Interviewer: A tryptophan sits on a helix at the site we are discussing, on a PEP motif putative anchor domain protein from an unclassified Nitrosomonas.

The target sequence, possibly one domain of that protein, is: MAAPMQWGNTGHWYEFISTPTSATDAFTFAQASTFDGMHGYLATITSADENWFVSNDIAGGSFAWLGGSDAGAPINQFTWRNGPETGQAFTYTSWWRDDPNNVGGEDYVFTNYQIGLWVDYTDSPFHRGEPIGYVIEYGDTPLPLVPEPETYAMLLAGLGLLSIAAHRRKVTEA

The starting design, a 63-residue minibinder, is: QKKHYTQADLKEVLRELQVLNDKRAEGGGTDAGLSPEERARQDRLLALYDEIKRDLKAQAAAQ

Backbone model:
């Protein structure tokens, strides 16, 4: 896997993870990832240039989750859920054909259904047998120096889950 | 004899795809935002993208 790549001189770095991953796991794994003193988030796309960089240069045309969702909102009212654009409605979009067109169970967004074109989809690591990976973005998300109490709880829960996974791998070697 | 694409050719295809995305968005983000001719052009550009990517990959492997 290649190291994160900067988009020009923006200070924003991107990484494609090709492992088949459900959308909710991708959100979790991206936020647990760190690079250059920043925590990650699933990529948030606010311009055409960013969309094509993420879709073509980073993901190479592979299916990849983005950081948008309409979970907990009226159907098709997508917002970015992590990173500096958290809570912002989509202003730039690159939907395939009639997407988003699914009801209730298609709360997440992946790019590259065709190059640079997005579909909404369910919380599944595969679309018709084709794996869905994810793109992690790092930008303007410094690791906290003195986090709020609820932030500490989320960080500890995330680290605890990672520690449990590491322990399980260690035990399975005989 | 052998067709050779460049990174500039790839960038041009992506730019043309973006023009169609912008027009689709003006029509409310549905297929109604593109004429049948424009949808056919989109399909041709998507196929051309795949052709360019294959060629660039083959050129890189030959180096």
């Amino acid at each position: 896997m290649a190291a994160p790549m900067q988009w020009g001189n923006t200070g924003h770095w991107y990484e494609f993870i090709s492992t088949p991953t459900s959308a909710t796991d991708a959100f979790t794994f991206a936020q647990a990832s760190t690079f250059d003193g920043m925590h990650g988030y699933l990529a948030t796309i606010t311009s055409a240039d960013e969309n094509w960089f993420v879709s073509n240069d980073i993901a190479g045309g592979s299916f990849a989750w983005l950081g948008g969702s309409d979970a907990g909102a009226p159907i098709n009212q997508f917002t970015w859920r992590n990173g500096p654009e958290t809570g912002q409605a989509f202003t730039y979009t690159s939907w395939w054909r009639d997407d988003p067109n699914n009801v209730g169970g298609e709360d997440y967004v992946f790019t590259n259904y065709q190059i640079g074109l997005w579909v909404d989809y369910t919380d599944s690591p595969f679309h018709r047998g084709e794996p869905i990976g994810y793109v992690i973005e790092y930008g303007d998300t410094p690791l906290p120096l003195v986090p709020e109490p609820e932030t500490y709880a989320m960080l500890l829960a995330g680290l605890g889950l990672l520690s449990i996974a590491a322990h399980r791998r260690k035990v399975t070697e005989a | 004899q052998k067709k050779h694409y460049t990174q500039a050719d790839l960038k041009e295809v992506l730019r043309e795809l973006q023009v169609l995305n912008d027009k689709r968005a003006e029509g409310g983000g549905t297929d109604a935002g593109l004429s049948p001719e424009e949808r056919a052009r989109q399909d041709r550009l998507l196929a051309l993208y795949d052709e360019i990517k294959r060629d660039l990959k083959a050129q890189a492997a030959a180096q």

How do they meet?

Designer: The binder's first helix lies against that tryptophan, the target's Trp52, and reaches the target loop running from Tyr92 to Arg97. Its second helix touches the same loop, along with the target's Gln114 and Ile115. Every structure and every effect on binding here comes from computation rather than measurement. Each trial makes a change to the template, meaning the best design so far.

Interviewer: The first trial changes the binder's aspartate 31 to asparagine. What happens?

Designer: Asp31, in the loop between the helices, rests against the target's Arg97, near the like charge of Asp98. Predicted affinity decreases, and the variant has no reliable pose. Removing a repulsion might seem helpful, but the negative charge may matter more as a partner for Arg97.

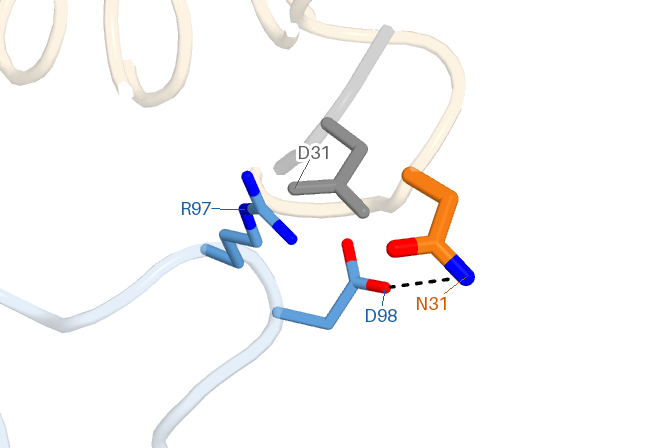
Aspartate 31 to asparagine beside the target's Arg97 and Asp98, with the old side chain gray, the new one orange and target residues blue. Each close-up shows one of several predicted models, with close polar atoms joined by dashes; a bond that most other predictions lack is treated as absent in the text.

Interviewer: What about leucine 14 to tryptophan?

Designer: Leu14, on the first helix, lies against the target's Trp52 and Asn56. The change decreases predicted affinity and leaves the binder's placement uncertain. The double ring may be too bulky here.

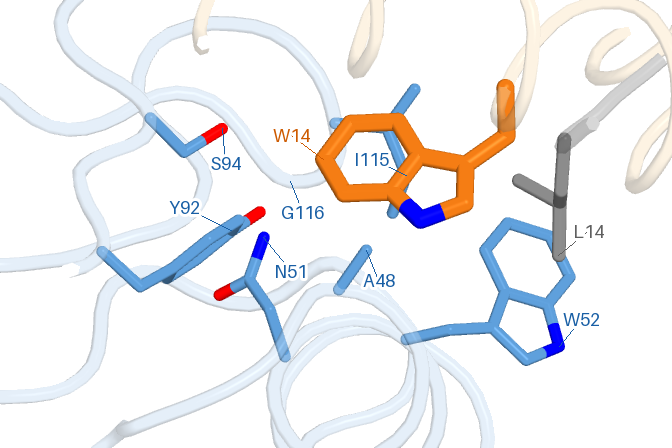
Leucine 14 to tryptophan, with target residues including Trp52, Tyr92 and Ile115.

Interviewer: And arginine 24 to lysine?

Designer: Arg24, on the first helix, touches the target's Trp95 and Arg97 and hydrogen bonds to their backbones. Predicted affinity decreases. No dependable pose emerges, but since lysine keeps the charge, arginine's flat, branched hydrogen-bonding tip probably matters.

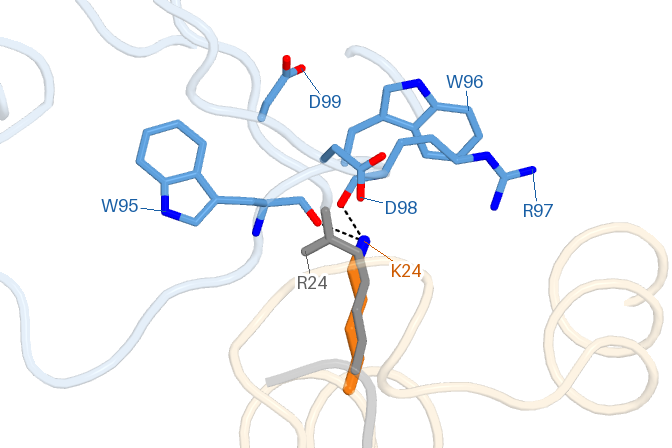
Arginine 24 to lysine, by the target loop from Trp95 to Asp99.

Interviewer: How does leucine 14 to phenylalanine fare?

Designer: It replaces the leucine touching the target's Trp52 and Asn56, and predicted affinity decreases. The new contacts are uncertain, though even a single ring may fit poorly.

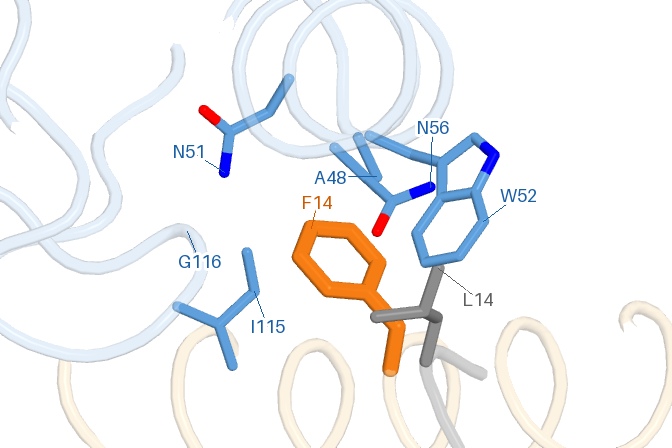
Leucine 14 to phenylalanine, with target residues including Trp52, Asn56 and Ile115.

Interviewer: And leucine 14 to valine?

Designer: With that same leucine shortened, predicted affinity is about level, so the template stays. Val14 reaches the target's Trp52 but not Asn56. The binder's Gln18 loses its hydrogen bond to Trp52, and its Arg24 stops leaning on the target's Trp95. A small aliphatic contact with Trp52 seems to suffice.

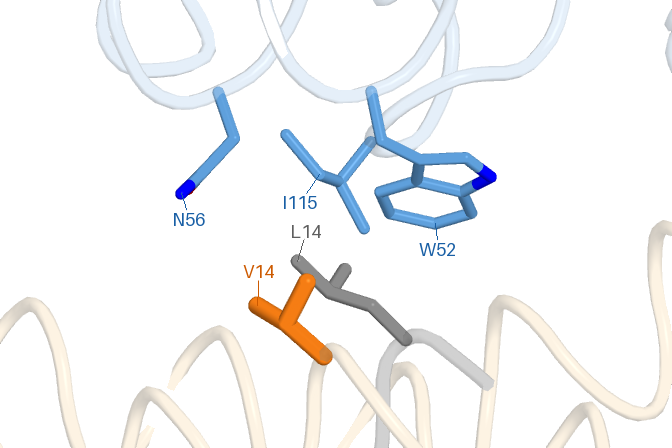
Leucine 14 to valine, near the target's Trp52, Asn56 and Ile115.

Interviewer: What does leucine 46 to tyrosine do?

Designer: Leu46, on the second helix, nestles against the target's Trp96 and Gln114. There is a decrease in predicted affinity, with no trustworthy pose. The space may not accept a longer, rigid side chain with a polar tip.

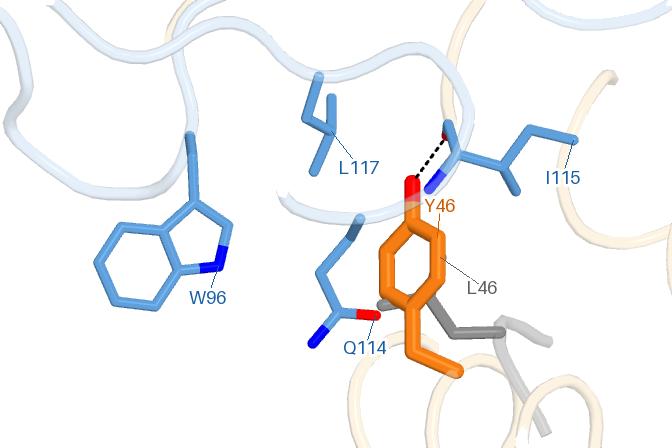
Leucine 46 to tyrosine, among the target's Trp96, Gln114, Ile115 and Leu117.

Interviewer: What about glycine 29 to lysine?

Designer: Gly29, in the binder's loop, only grazes the target's Arg97 and Asp99. Predicted affinity is essentially unchanged, and the glycine stays. Lys29 finds no lasting partner, so it probably faces solvent, while the binder's Arg24 loses its hydrogen bond to the target's Trp95 backbone.

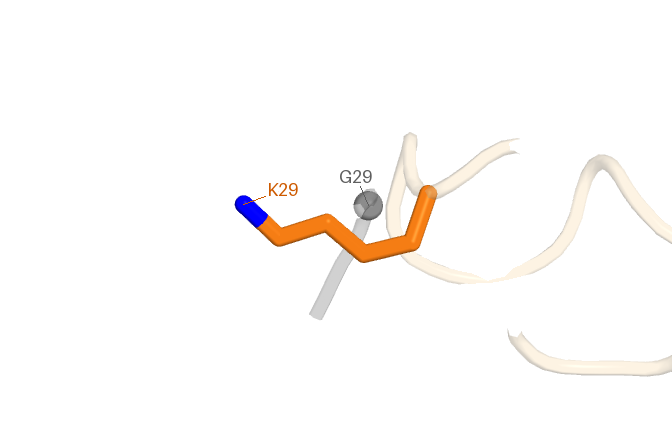
Glycine 29 to lysine, with no target residue close enough to draw.

Interviewer: And lysine 53 to phenylalanine?

Designer: Lys53, on the second helix, brushes the target's Asn56. Predicted affinity decreases, and the binder cannot be placed with confidence. A hydrophobic ring may be ill suited to this polar edge.

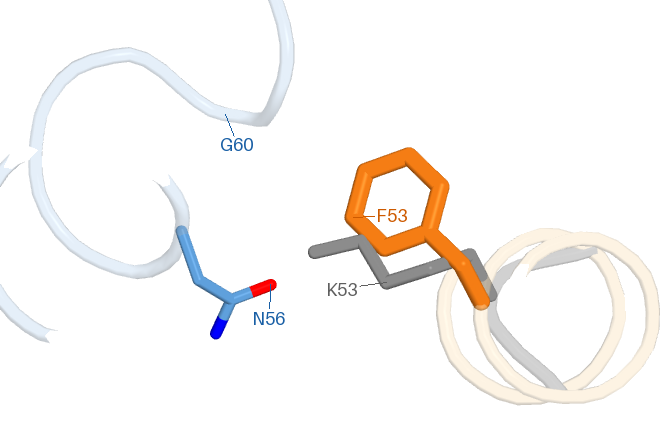
Lysine 53 to phenylalanine, laid onto the earlier design's pose near the target's Asn56 and Gly60.

Interviewer: How about leucine 10 to isoleucine?

Designer: Leu10, on the first helix, makes only glancing contact with the target's Asn56. Predicted affinity increases, and Ile10 enters the template. It touches Asn56 just as lightly, so the contacts do not explain the gain.

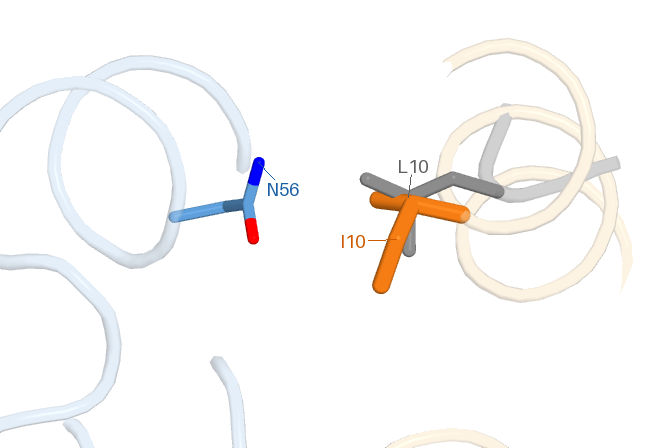
Leucine 10 to isoleucine, beside the target's Asn56.

Interviewer: What comes of glutamine 42 to tyrosine?

Designer: Gln42, on the second helix, hydrogen bonds to the target's Arg97. Against the new template, predicted affinity decreases. Tyr42 gives up that bond and merely skims the target's Ile115 and Leu117. The binder's Asn21 gains contact with Trp52 but loses its bond to the target's Ser94, and the binder's Gln18 loses its packing against the target's Ala48 and its bond to Tyr92. The ring apparently costs more in polar contacts than it returns in packing.

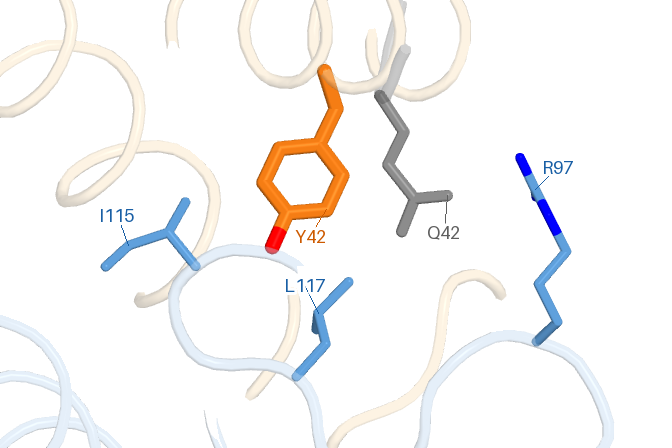
Glutamine 42 to tyrosine, with the target's Arg97, Ile115 and Leu117.

Interviewer: And alanine 32 to tyrosine?

Designer: Ala32, in the binder's loop, just reaches the target's Asp98. Predicted affinity decreases sharply. Without a reliable pose the cause is unclear, but a large ring could crowd the place where the two proteins' loops meet.

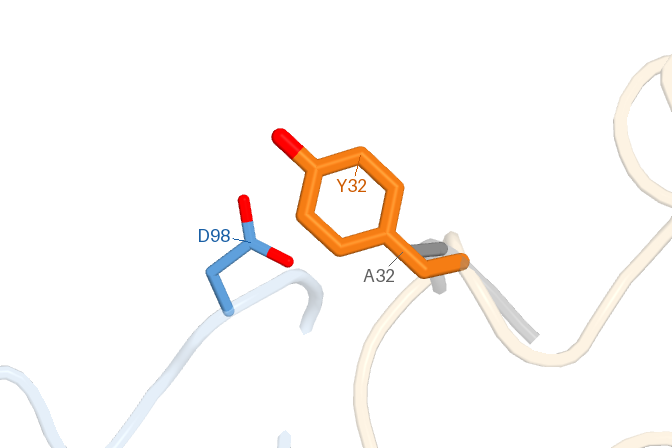
Alanine 32 to tyrosine, laid onto the earlier design's pose near the target's Asp98.

Interviewer: What about leucine 14 to histidine?

Designer: Leu14 still rests on the target's Trp52 and Asn56. The decrease in predicted affinity is large, and the pose is unresolved. Every ring tried here loses ground while valine is tolerated, which suggests a preference for aliphatic shapes. Histidine's polarity may add to the cost.

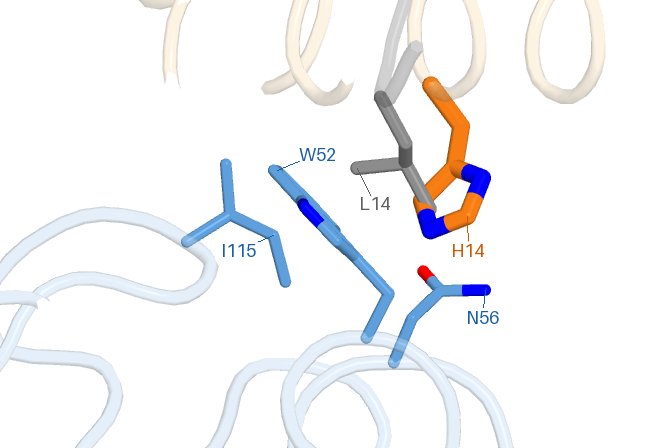
Leucine 14 to histidine, near the target's Trp52, Asn56 and Ile115.

Interviewer: How does glutamine 18 to arginine fare?

Designer: Gln18, on the first helix, touches the target's Ala48, Trp52 and Tyr92, hydrogen bonding to Trp52 and Tyr92. Predicted affinity decreases. Arg18 forms a salt bridge with the target's Asp49 and stays against Trp52, but those hydrogen bonds go, and the binder's Leu17 comes off Trp52. The bridge seems not to repay these losses.

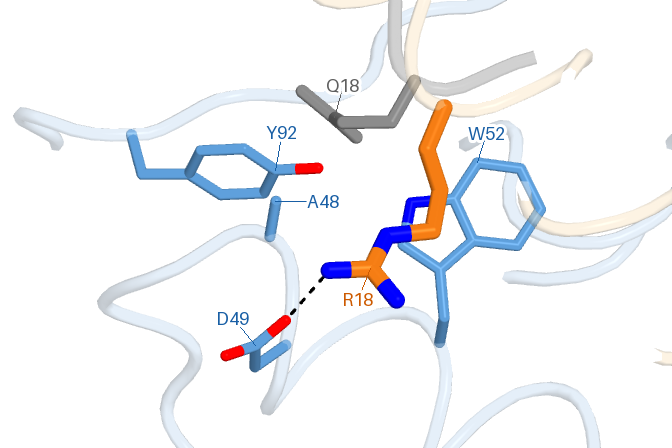
Glutamine 18 to arginine, with the target's Ala48, Asp49, Trp52 and Tyr92.

Interviewer: And arginine 24 to lysine, on the current template?

Designer: Here Arg24 lies against the target's Trp95 and bonds to its backbone. Predicted affinity decreases steeply. Lys24 bonds to the backbones of the target's Trp95 and Arg97 but lacks the packing. The binder's Asn21 gains a bond to the target's Tyr92, while its Gln18 loses bonds to Trp52 and Tyr92 and contact with Ala48. The shorter lysine may reach the loop only by shifting the helix.

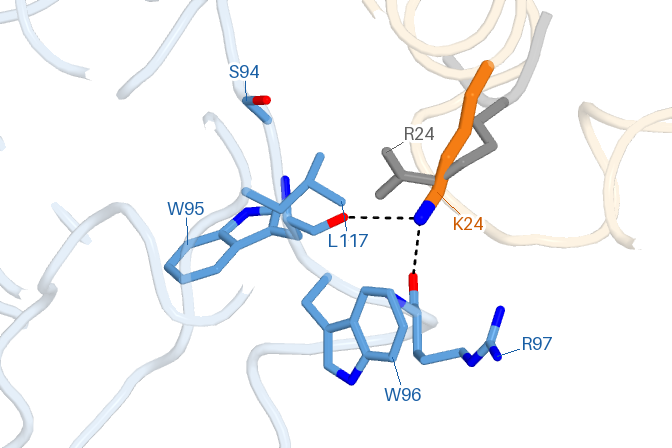
Arginine 24 to lysine, with the target's Ser94 through Arg97 and Leu117.

Interviewer: What does asparagine 21 to tyrosine do?

Designer: Asn21, on the first helix, hydrogen bonds to the target's Ser94. This change increases predicted affinity and joins Ile10 in the template. Tyr21 fits against the target's Trp52, Gly116 and Leu117 and bonds to the Ile115 backbone. The binder's Ala25 now touches the target's Tyr92, and the backbones of its Gly28 and Gly29 bond to the target's Thr93 and Trp95 respectively. Some contacts go: the binder's Leu14 leaves Asn56, and its Gln18 loses Ala48 and the bond to Trp52. The ring probably fills a hydrophobic hollow and lets the binder's loop settle against the target.

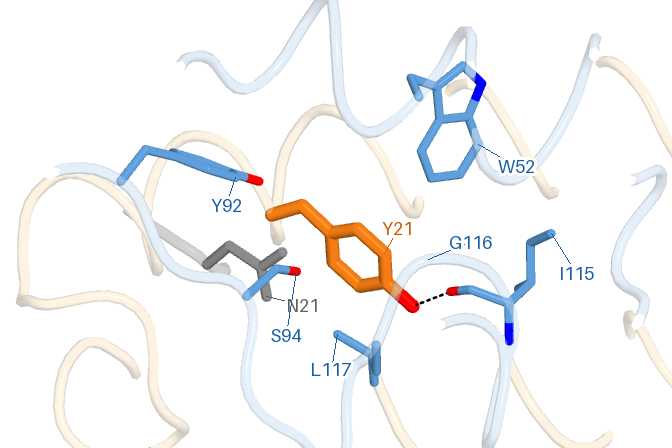
Asparagine 21 to tyrosine, with target residues including Trp52, Ile115, Gly116 and Leu117.

Interviewer: What about glycine 29 to asparagine?

Designer: Gly29 now shares a backbone hydrogen bond with the target's Trp95. Predicted affinity decreases greatly. Asn29 touches Trp95 without that bond, and the binder's Ala25, Gly28 and Thr30 lose their respective contacts with the target's Tyr92, Thr93 and Trp95. Lysine is tolerated here on the starting design, where that bond is absent, so glycine's backbone freedom may matter only once the loop is seated.

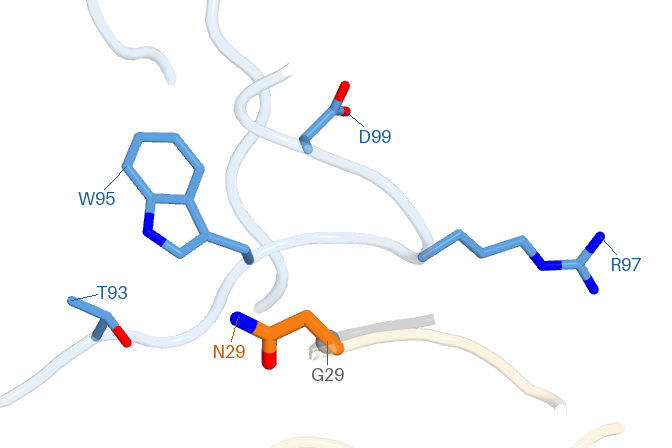
Glycine 29 to asparagine, with the old binder laid onto the new pose by the target's Thr93, Trp95, Arg97 and Asp99.

Interviewer: And leucine 17 to isoleucine?

Designer: Leu17, on the first helix, leans on the target's Trp52. A large decrease in predicted affinity follows. Ile17 still touches Trp52 and adds the target's Ile115, while the binder's Asp22 comes near the target's Asp49. Branching close to the backbone may nudge the helix into that repulsion, though the contacts hardly explain so large a loss.

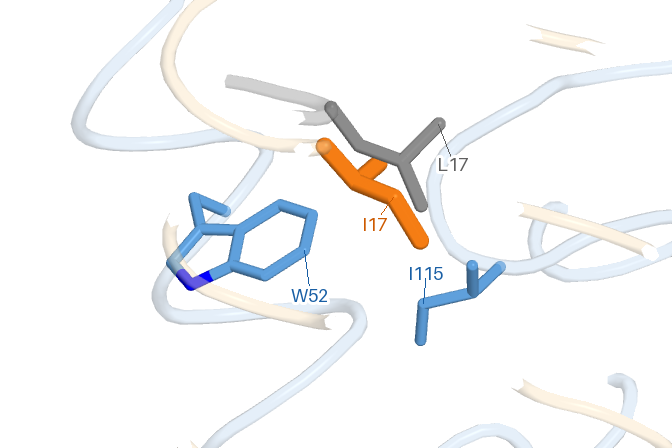
Leucine 17 to isoleucine, beside the target's Trp52 and Ile115.

Interviewer: And glutamine 18 to arginine, on the current template?

Designer: Gln18 now only rests against the target's Trp52. Predicted affinity increases, and the change is kept. Arg18 preserves that contact and forms a salt bridge with the target's Asp49. On the earlier template, the same change sacrifices glutamine's hydrogen bonds. With Tyr21 in the binder they are already gone, so the bridge probably comes at little cost.

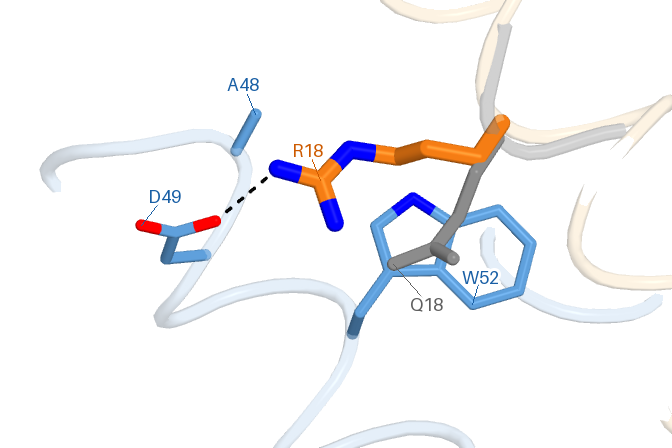
Glutamine 18 to arginine, with the target's Ala48, Asp49 and Trp52.

Interviewer: Which design is best overall?

Designer: The one combining leucine 10 to isoleucine, asparagine 21 to tyrosine and glutamine 18 to arginine. Its predicted affinity is far above that of the start, and its interface is modelled with confidence.

Its sequence is: QKKHYTQADIKEVLRELRVLYDKRAEGGGTDAGLSPEERARQDRLLALYDEIKRDLKAQAAAQ

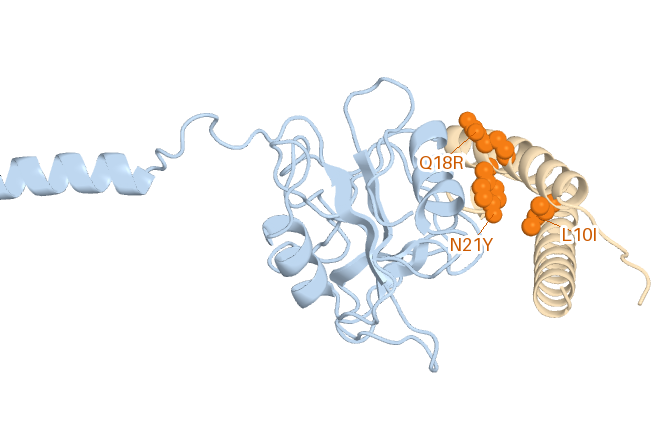
The whole final complex, with the target pale blue, the binder pale orange and side chains that differ from the start as orange spheres.

Interviewer: What does this target want from a binder?

Designer: The predictions favor a first helix that surrounds the target's Trp52. That means an aliphatic side chain at binder position 14, leucine rather than isoleucine at 17, and a tyrosine at 21 that both packs and bonds to the target's backbone. With that tyrosine present, they favor arginine at 18, opposite the target's Asp49. Isoleucine is preferred at binder position 10, for no evident reason.

Along the target's Tyr92 to Arg97 loop, they favor backbone hydrogen bonds from the binder's Arg24, Gly28 and Gly29, with its Asp31 and Asp43 pairing with the target's Arg97. On the second helix, Leu46 and Tyr49 lie against the target's Gln114 and Ile115, and the binder's Lys53 bonds to the target's Gly60 backbone.

In the binder, the predictions disfavor the rings tried at 14, 32, 42, 46 and 53, lysine at 24, asparagine at 31, and asparagine at 29 once the loop is seated. They also favor judging each change on its own template, since the worth of a side chain can depend on its neighbors.